The target is a MarR family transcriptional regulator from Actinomycetes.

Target sequence: MSAPADGGHPWEVWRLFFETSARLTTEIEARLKEHGCSLMDYQVLLLLREAPGHRLRMGELAQRLVFSPSRLSYQIGVLERRGWVRRRRCTEDGRGLEAELTDEGLRAFRRLRPAHARDVEELFLSTLHDDDAERLRAVMERLAHRLGQ

Starting nanobody, numbered sequentially along the chain: QVQLVESGGGVVQTGDSLMLSCTVSGHRFRLYTLGWFRQTPRKQREFVAAIISRDGSTIYGNSVKGRFTVSRDNAKNMVYLRMNSLKPEDTAVYFCAVSIYSLSGDIEEEDFAYWGQGTQVTVSS

Predicted complex (target, then binder):
Amino acid sequence: MSAPADGGHPWEVWRLFFETSARLTTEIEARLKEHGCSLMDYQVLLLLREAPGHRLRMGELAQRLVFSPSRLSYQIGVLERRGWVRRRRCTEDGRGLEAELTDEGLRAFRRLRPAHARDVEELFLSTLHDDDAERLRAVMERLAHRLGQ
Amino acid sequence: QVQLVESGGGVVQTGDSLMLSCTVSGHRFRLYTLGWFRQTPRKQREFVAAIISRDGSTIYGNSVKGRFTVSRDNAKNMVYLRMNSLKPEDTAVYFCAVSIYSLSGDIEEEDFAYWGQGTQVTVSS
């Protein structure tokens, strides 16, 4: 398969982005598993830790993780069985459910976050020179905006 | 790895203003959430102020809200703490700190990975 004569370079950038992001994600997942945590587990814990009261509505959590409702429900179930998250009825709405970080979940997150940060530093941030971080931030912000962030 | 150097501390009178500065090493400065903590003898570090990397928003501890302002200069890799209407209770060693995490709302000491050596601020009656 050949690229268009004038557009080959932009297509190579897309391929590098896609392939390299996938490889990075795979390696990060492997590192987290050494600590007994999947990347999906970590992402749920992170979002809950950042939220006021360490809780979020299930619908909002699904939206931010880009999960289907069933995928989120399964993931929350796994975390509940580990004692890291609990489901609770939303006081303000009465009809919705929230996921909430338990004290045990908060302790787990505090252990996992530094380990994860070291892996991200080693595998990703250490490769950034000069203005790379600023340039990448600008590019990713435009893409996020385009995708409806 | 990341080095932080505070300056601007000193002895001042009640009601005075003072500005602390912190130089932060590294080319990833724009990604950092930058914070100020303070410590008196026999007490744990108290959160003072932070400026969040994601959106530039600022968060203040209750005891300093309305009196202190945190700001950053990305061109100089510096973070500042302007302290107005100083009180004897503000006497402390002030620490500059860096978080590499995306933070919001609830700021804790554990959120910050790198710390400066501290600069003394003494507010006389």

All structures and binding effects described here are computed predictions, not measurements.

The first candidate makes the swaps S102Y and S104Q in CDR3 of the starting nanobody, which serves as the reference. Ser102 grazes target Glu50, and Ser104 hydrogen-bonds to that residue's backbone. The predicted effect is roughly neutral, so the reference stands. Tyr102 still only brushes Glu50, Gln104 trades the hydrogen bond for packing, and binder His27 loses its hydrogen bond to the backbone of target Leu128. This edge of the interface seems to accept larger side chains without rewarding them.

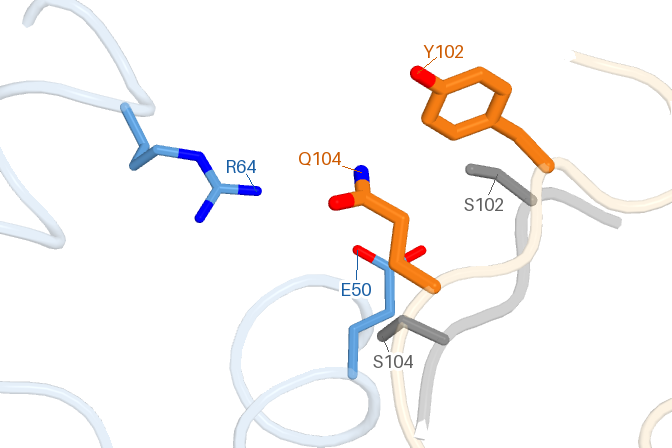
S104Q and S102Y with target Glu50 and Arg64, showing old side chains in gray, new ones in orange and target residues in blue. Only one of the repeated predictions is pictured each time, with dashes for its possible hydrogen bonds; the text goes by what most predictions agree on, which may be fewer bonds.

Next, Y101L is paired with S102A in CDR3. Tyr101 rests against Arg113 and Ala117 on a target helix, while Ser102 has only its faint contact with Glu50. The pair is predicted to weaken binding and is dropped. The complex cannot be modelled with confidence, but leucine may cover this stretch of helix less well than a flat ring does.

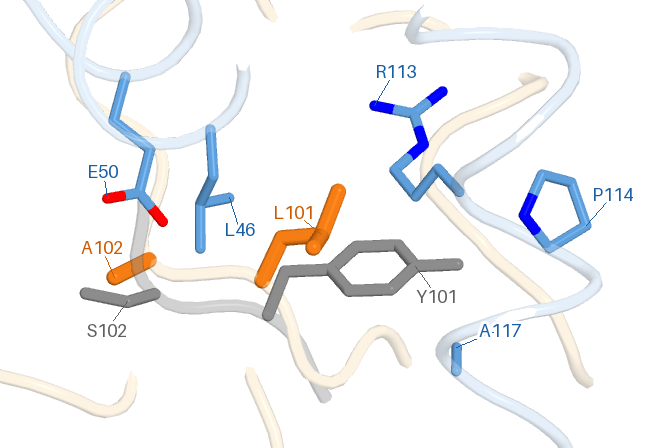
Y101L and S102A with target Glu50, Arg113, Pro114 and Ala117.

Another candidate combines Y101L with S102T, altering the same contacts but keeping a hydroxyl at position 102. It is expected to be a weaker binder than the reference. Again no reliable pose emerges. Suspicion falls on the shared Y101L, although neither candidate isolates it.

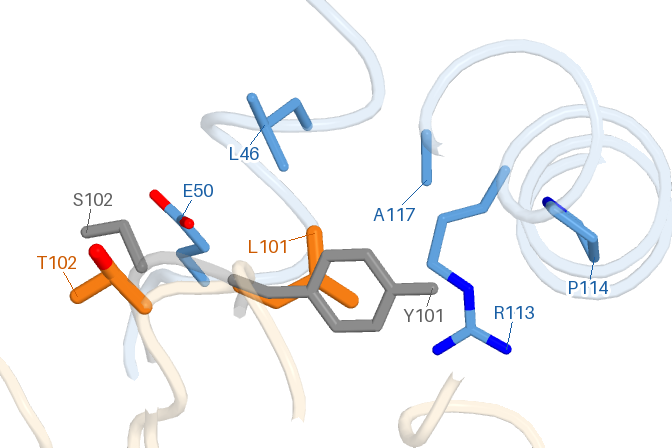
Y101L and S102T with target Glu50, Arg113, Pro114 and Ala117.

L31F in CDR1 comes with D106Y in CDR3. Leu31 lies against target Ala133, and Asp106 just reaches target Arg49. Predicted binding is about the same, and neither swap is kept. Phe31 spreads over target Ala133 and Glu134, and Tyr106 leans on Arg49, but binder His27 loses its hydrogen bond to the target Leu128 backbone. The gains and the loss may cancel.

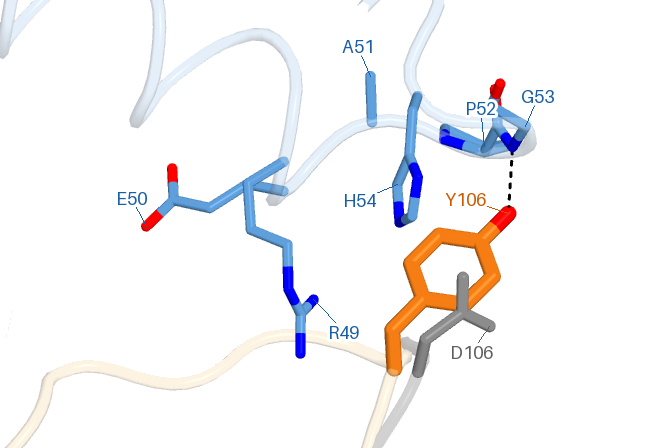
D106Y with the target segment from Arg49 to His54.

S53A and S104N replace a CDR2 serine that skims target Arg137 and the CDR3 serine bonded to the target Glu50 backbone. Little change in binding is predicted, and the reference stays. Ala53 has no lasting contact, Asn104 only brushes Glu50, and binder Arg30 stops packing against target Glu134. The Ser104 hydrogen bond appears dispensable, as it did with glutamine there.

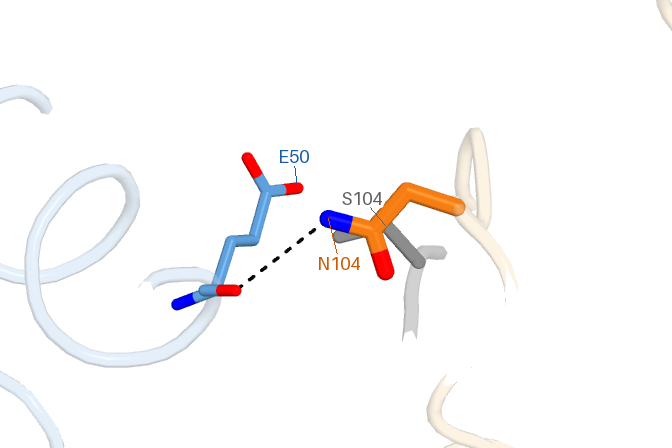
S104N with target Glu50.

Y101Q, on its own, puts a flexible amide in place of the ring lying on target Arg113 and Ala117. This swap is predicted to diminish binding and is set aside. Its contacts are uncertain, but the loss can now be assigned to position 101. A tyrosine ring can cover an alanine methyl and lie along an arginine side chain, which glutamine probably does poorly.

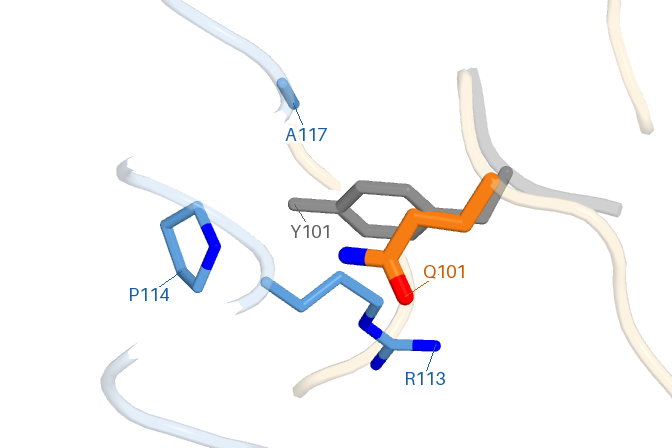
Y101Q laid onto the reference pose, with target Arg113, Pro114 and Ala117.

Y101S replaces the same ring with a short side chain that also bears a hydroxyl. The predicted effect is negative, so Tyr101 remains. There is no dependable pose to inspect, but a hydroxyl alone seems no substitute for the reach and surface of tyrosine.

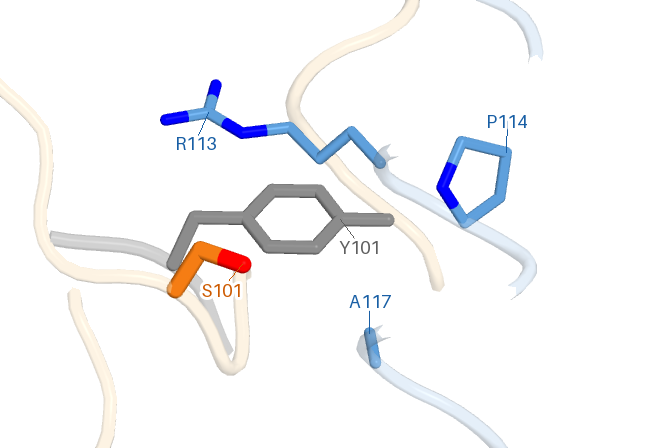
Y101S with target Arg113, Pro114 and Ala117.

R28G and S102G remove side chains from CDR1 and CDR3. Arg28 forms a salt bridge with target Glu121, lies against target Leu125 and hydrogen-bonds to its backbone, while Ser102 grazes Glu50. This candidate is expected to be a weaker binder and is not carried forward. Its placement is uncertain. Lost arginine contacts or floppier loops could be responsible, and the swaps cannot be separated.

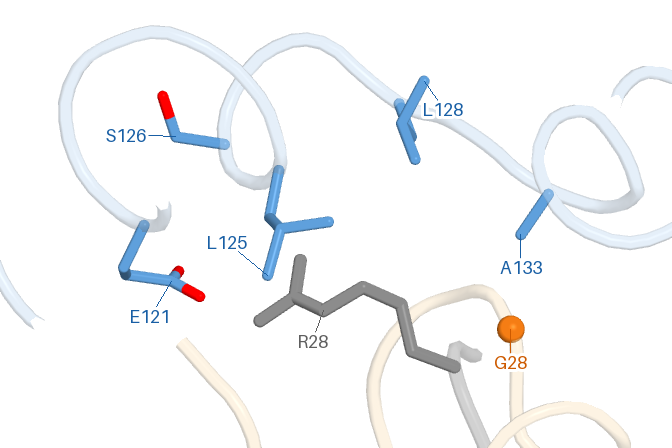
R28G with target Glu121, Leu125, Ser126 and Leu128.

R30F in CDR1 is tested with D55Q in CDR2. Arg30 packs against target Glu134 and forms a salt bridge with it, whereas Asp55 has no persistent target contact. The pair is predicted to diminish binding, leaving the reference in place. No trustworthy pose is available. Phenylalanine is plausibly a poor partner for a carboxylate, though D55Q may also contribute.

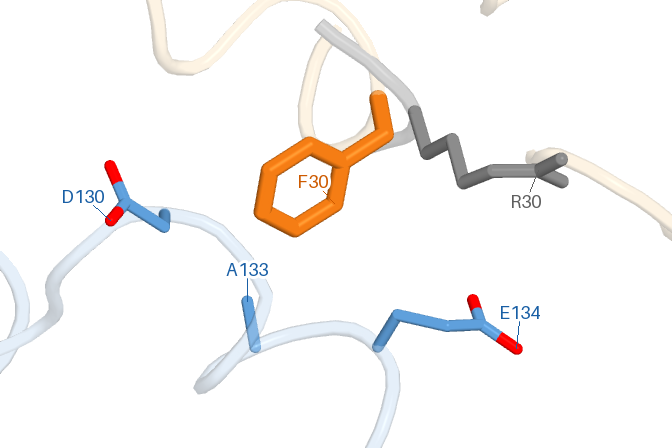
R30F with target Asp130, Ala133 and Glu134.

R28N puts a short, neutral amide in place of the CDR1 arginine that engages target Glu121 and Leu125. It is predicted to boost binding greatly, and this candidate becomes the reference. Asn28 keeps a hydrogen bond to the Leu125 backbone, and the nanobody shifts on the target. Binder Val2 now packs against Glu121, binder Tyr32 hydrogen-bonds to it, and binder His27 gains a hydrogen bond to target His129.

Along with the Arg28 salt bridge, the binder gives up Arg30's packing and salt bridge with target Glu134, and Glu108's salt bridge with target Arg110. The shorter side chain probably lets CDR1 settle into a better fit while freeing Glu121 for other partners. A residue with attractive contacts can still be worth replacing.

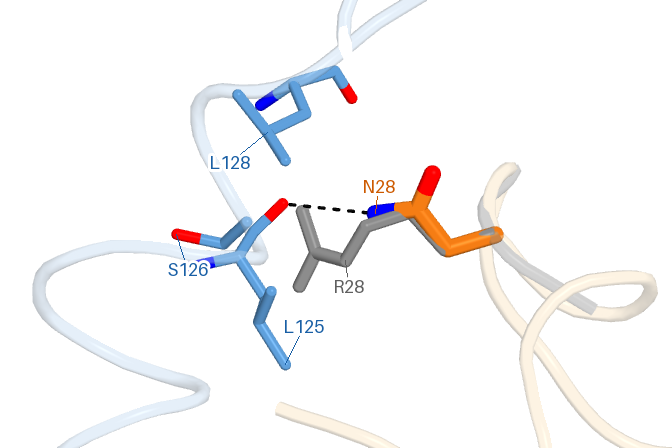
R28N with the old binder laid onto the new pose, beside target Leu125, Ser126 and Leu128.

On this background come Y32F in CDR1 and I107V in CDR3. Tyr32 both hydrogen-bonds to and rests on target Glu121, while Ile107 makes no stable contact. The swaps are predicted to strengthen binding, and both join the reference. Phe32 still rests on Glu121. Binder Asn28 adds a hydrogen bond to the target Leu128 backbone, Arg30 recovers its salt bridge with target Glu134, and Ile100 gains packing against Glu121, while binder Ala113 leaves target Pro114. Removing the hydroxyl may let neighboring residues seat better, but neither swap can be credited alone.

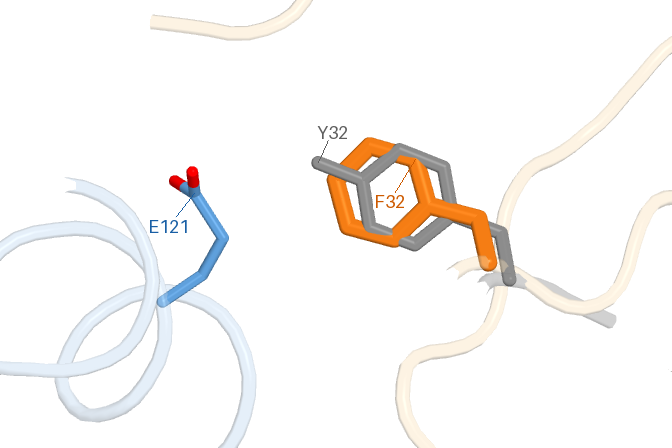
Y32F with target Glu121.

R54A removes a CDR2 positive charge close to the like-charged target Arg137, and Y101I replaces the ring on target Arg113 and Ala117. The predicted effect is negative, and both are discarded. Ala54 makes no lasting contact, Ile101 scarcely reaches Arg113, and binder Phe32 comes away from target Glu121. Given the other swaps at position 101, lost packing likely outweighs any relief of charge repulsion.

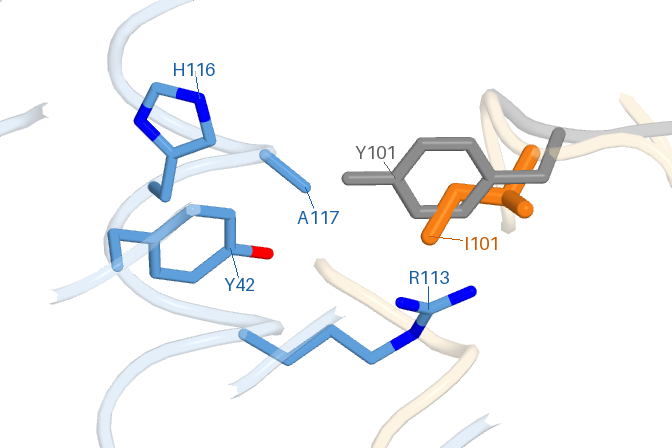
Y101I with target Tyr42, Arg113, His116 and Ala117.

I52L changes the branching of a CDR2 residue that has no consistent contact with the target. Predicted binding is essentially unchanged, so the reference keeps Ile52. Leu52 does not engage the target either, which probably explains why this conservative swap matters so little.

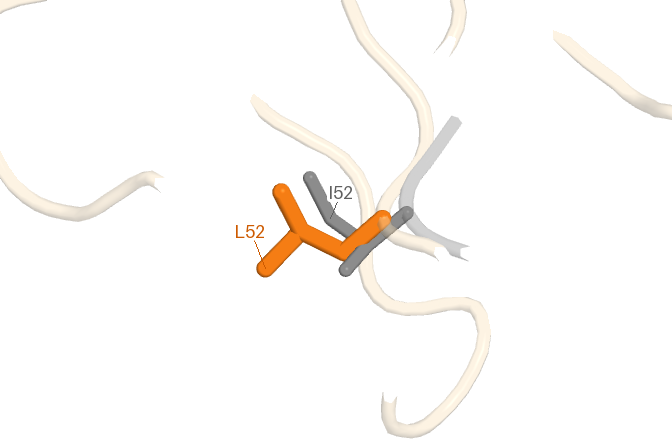
I52L, with no target residue close enough to be drawn.

L31G strips away the CDR1 side chain that covers target Ala133. The candidate is expected to be a far weaker binder and is rejected. No pose can be assigned with confidence. Since phenylalanine was tolerated here in an earlier pair, the position seems to need hydrophobic bulk, and glycine may also loosen the loop.

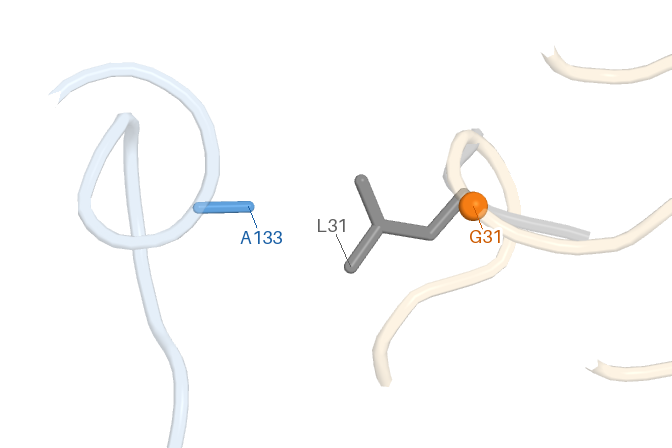
L31G laid onto the reference pose, with target Ala133.

N28D turns the amide that hydrogen-bonds to the backbone of target Leu125 and Leu128 into a carboxylate of similar size. This is predicted to weaken binding sharply, so Asn28 stays. Asp28 only skims target His129 and Asp130. Binder His27 loses its hydrogen bonds to His129 and to the backbone of target Ser126 and Leu128, instead bonding to target Glu121 and packing against Ser126. The likely reason is that aspartate, unlike asparagine or arginine, has no side-chain donor for backbone carbonyls. Its charge may also be unwelcome near Asp130.

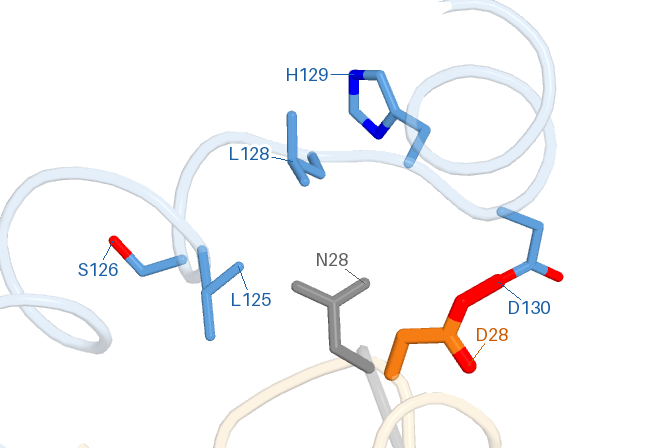
N28D with target Leu125, Ser126, Leu128, His129 and Asp130.

The best design overall carries R28N, Y32F and I107V, and is expected to be a far stronger binder than the starting nanobody, with a confidently modelled interface.

Final sequence: QVQLVESGGGVVQTGDSLMLSCTVSGHNFRLFTLGWFRQTPRKQREFVAAIISRDGSTIYGNSVKGRFTVSRDNAKNMVYLRMNSLKPEDTAVYFCAVSIYSLSGDVEEEDFAYWGQGTQVTVSS

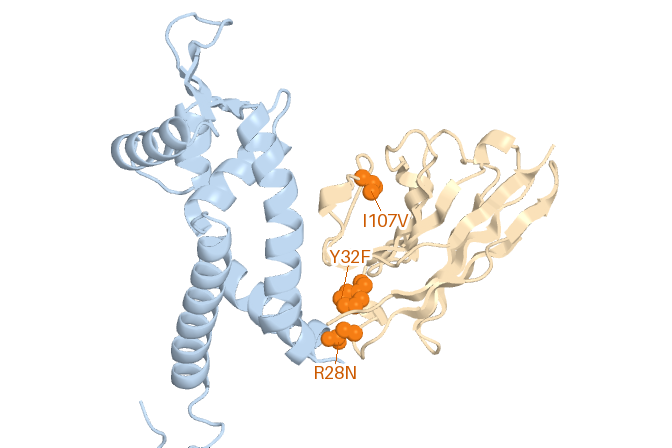
The final complex, with the target in pale blue, the binder in pale orange and the side chains changed by R28N, Y32F and I107V as orange spheres.

The predictions favor a binder whose CDR1 hydrogen-bonds to the target from Leu125 to His129, where a helix gives way to a loop. Binder position 28 does best with a short, neutral donor, asparagine, working alongside His27. Position 31 appears to need a hydrophobic side chain over target Ala133, Arg30 supplies a positive partner for target Glu134, and an aromatic ring at 32 rests on target Glu121, with phenylalanine favored in combination with Val107.

In CDR3, tyrosine is preferred at 101, against target Arg113 and Ala117. Binder Ile100 and Tyr114 also lie along that helix, and binder Glu108, Glu110 and Asp111 meet the basic patch of target Arg49, Arg110 and Arg113, although no swaps test those roles. Changes at binder positions 52, 53, 104 and 106 bring no clear predicted gain. The predictions argue against aspartate at 28, glycine at 31 and the nonaromatic replacements tried at 101, and less certainly, because they come with other swaps, against glycine at 28 and phenylalanine at 30.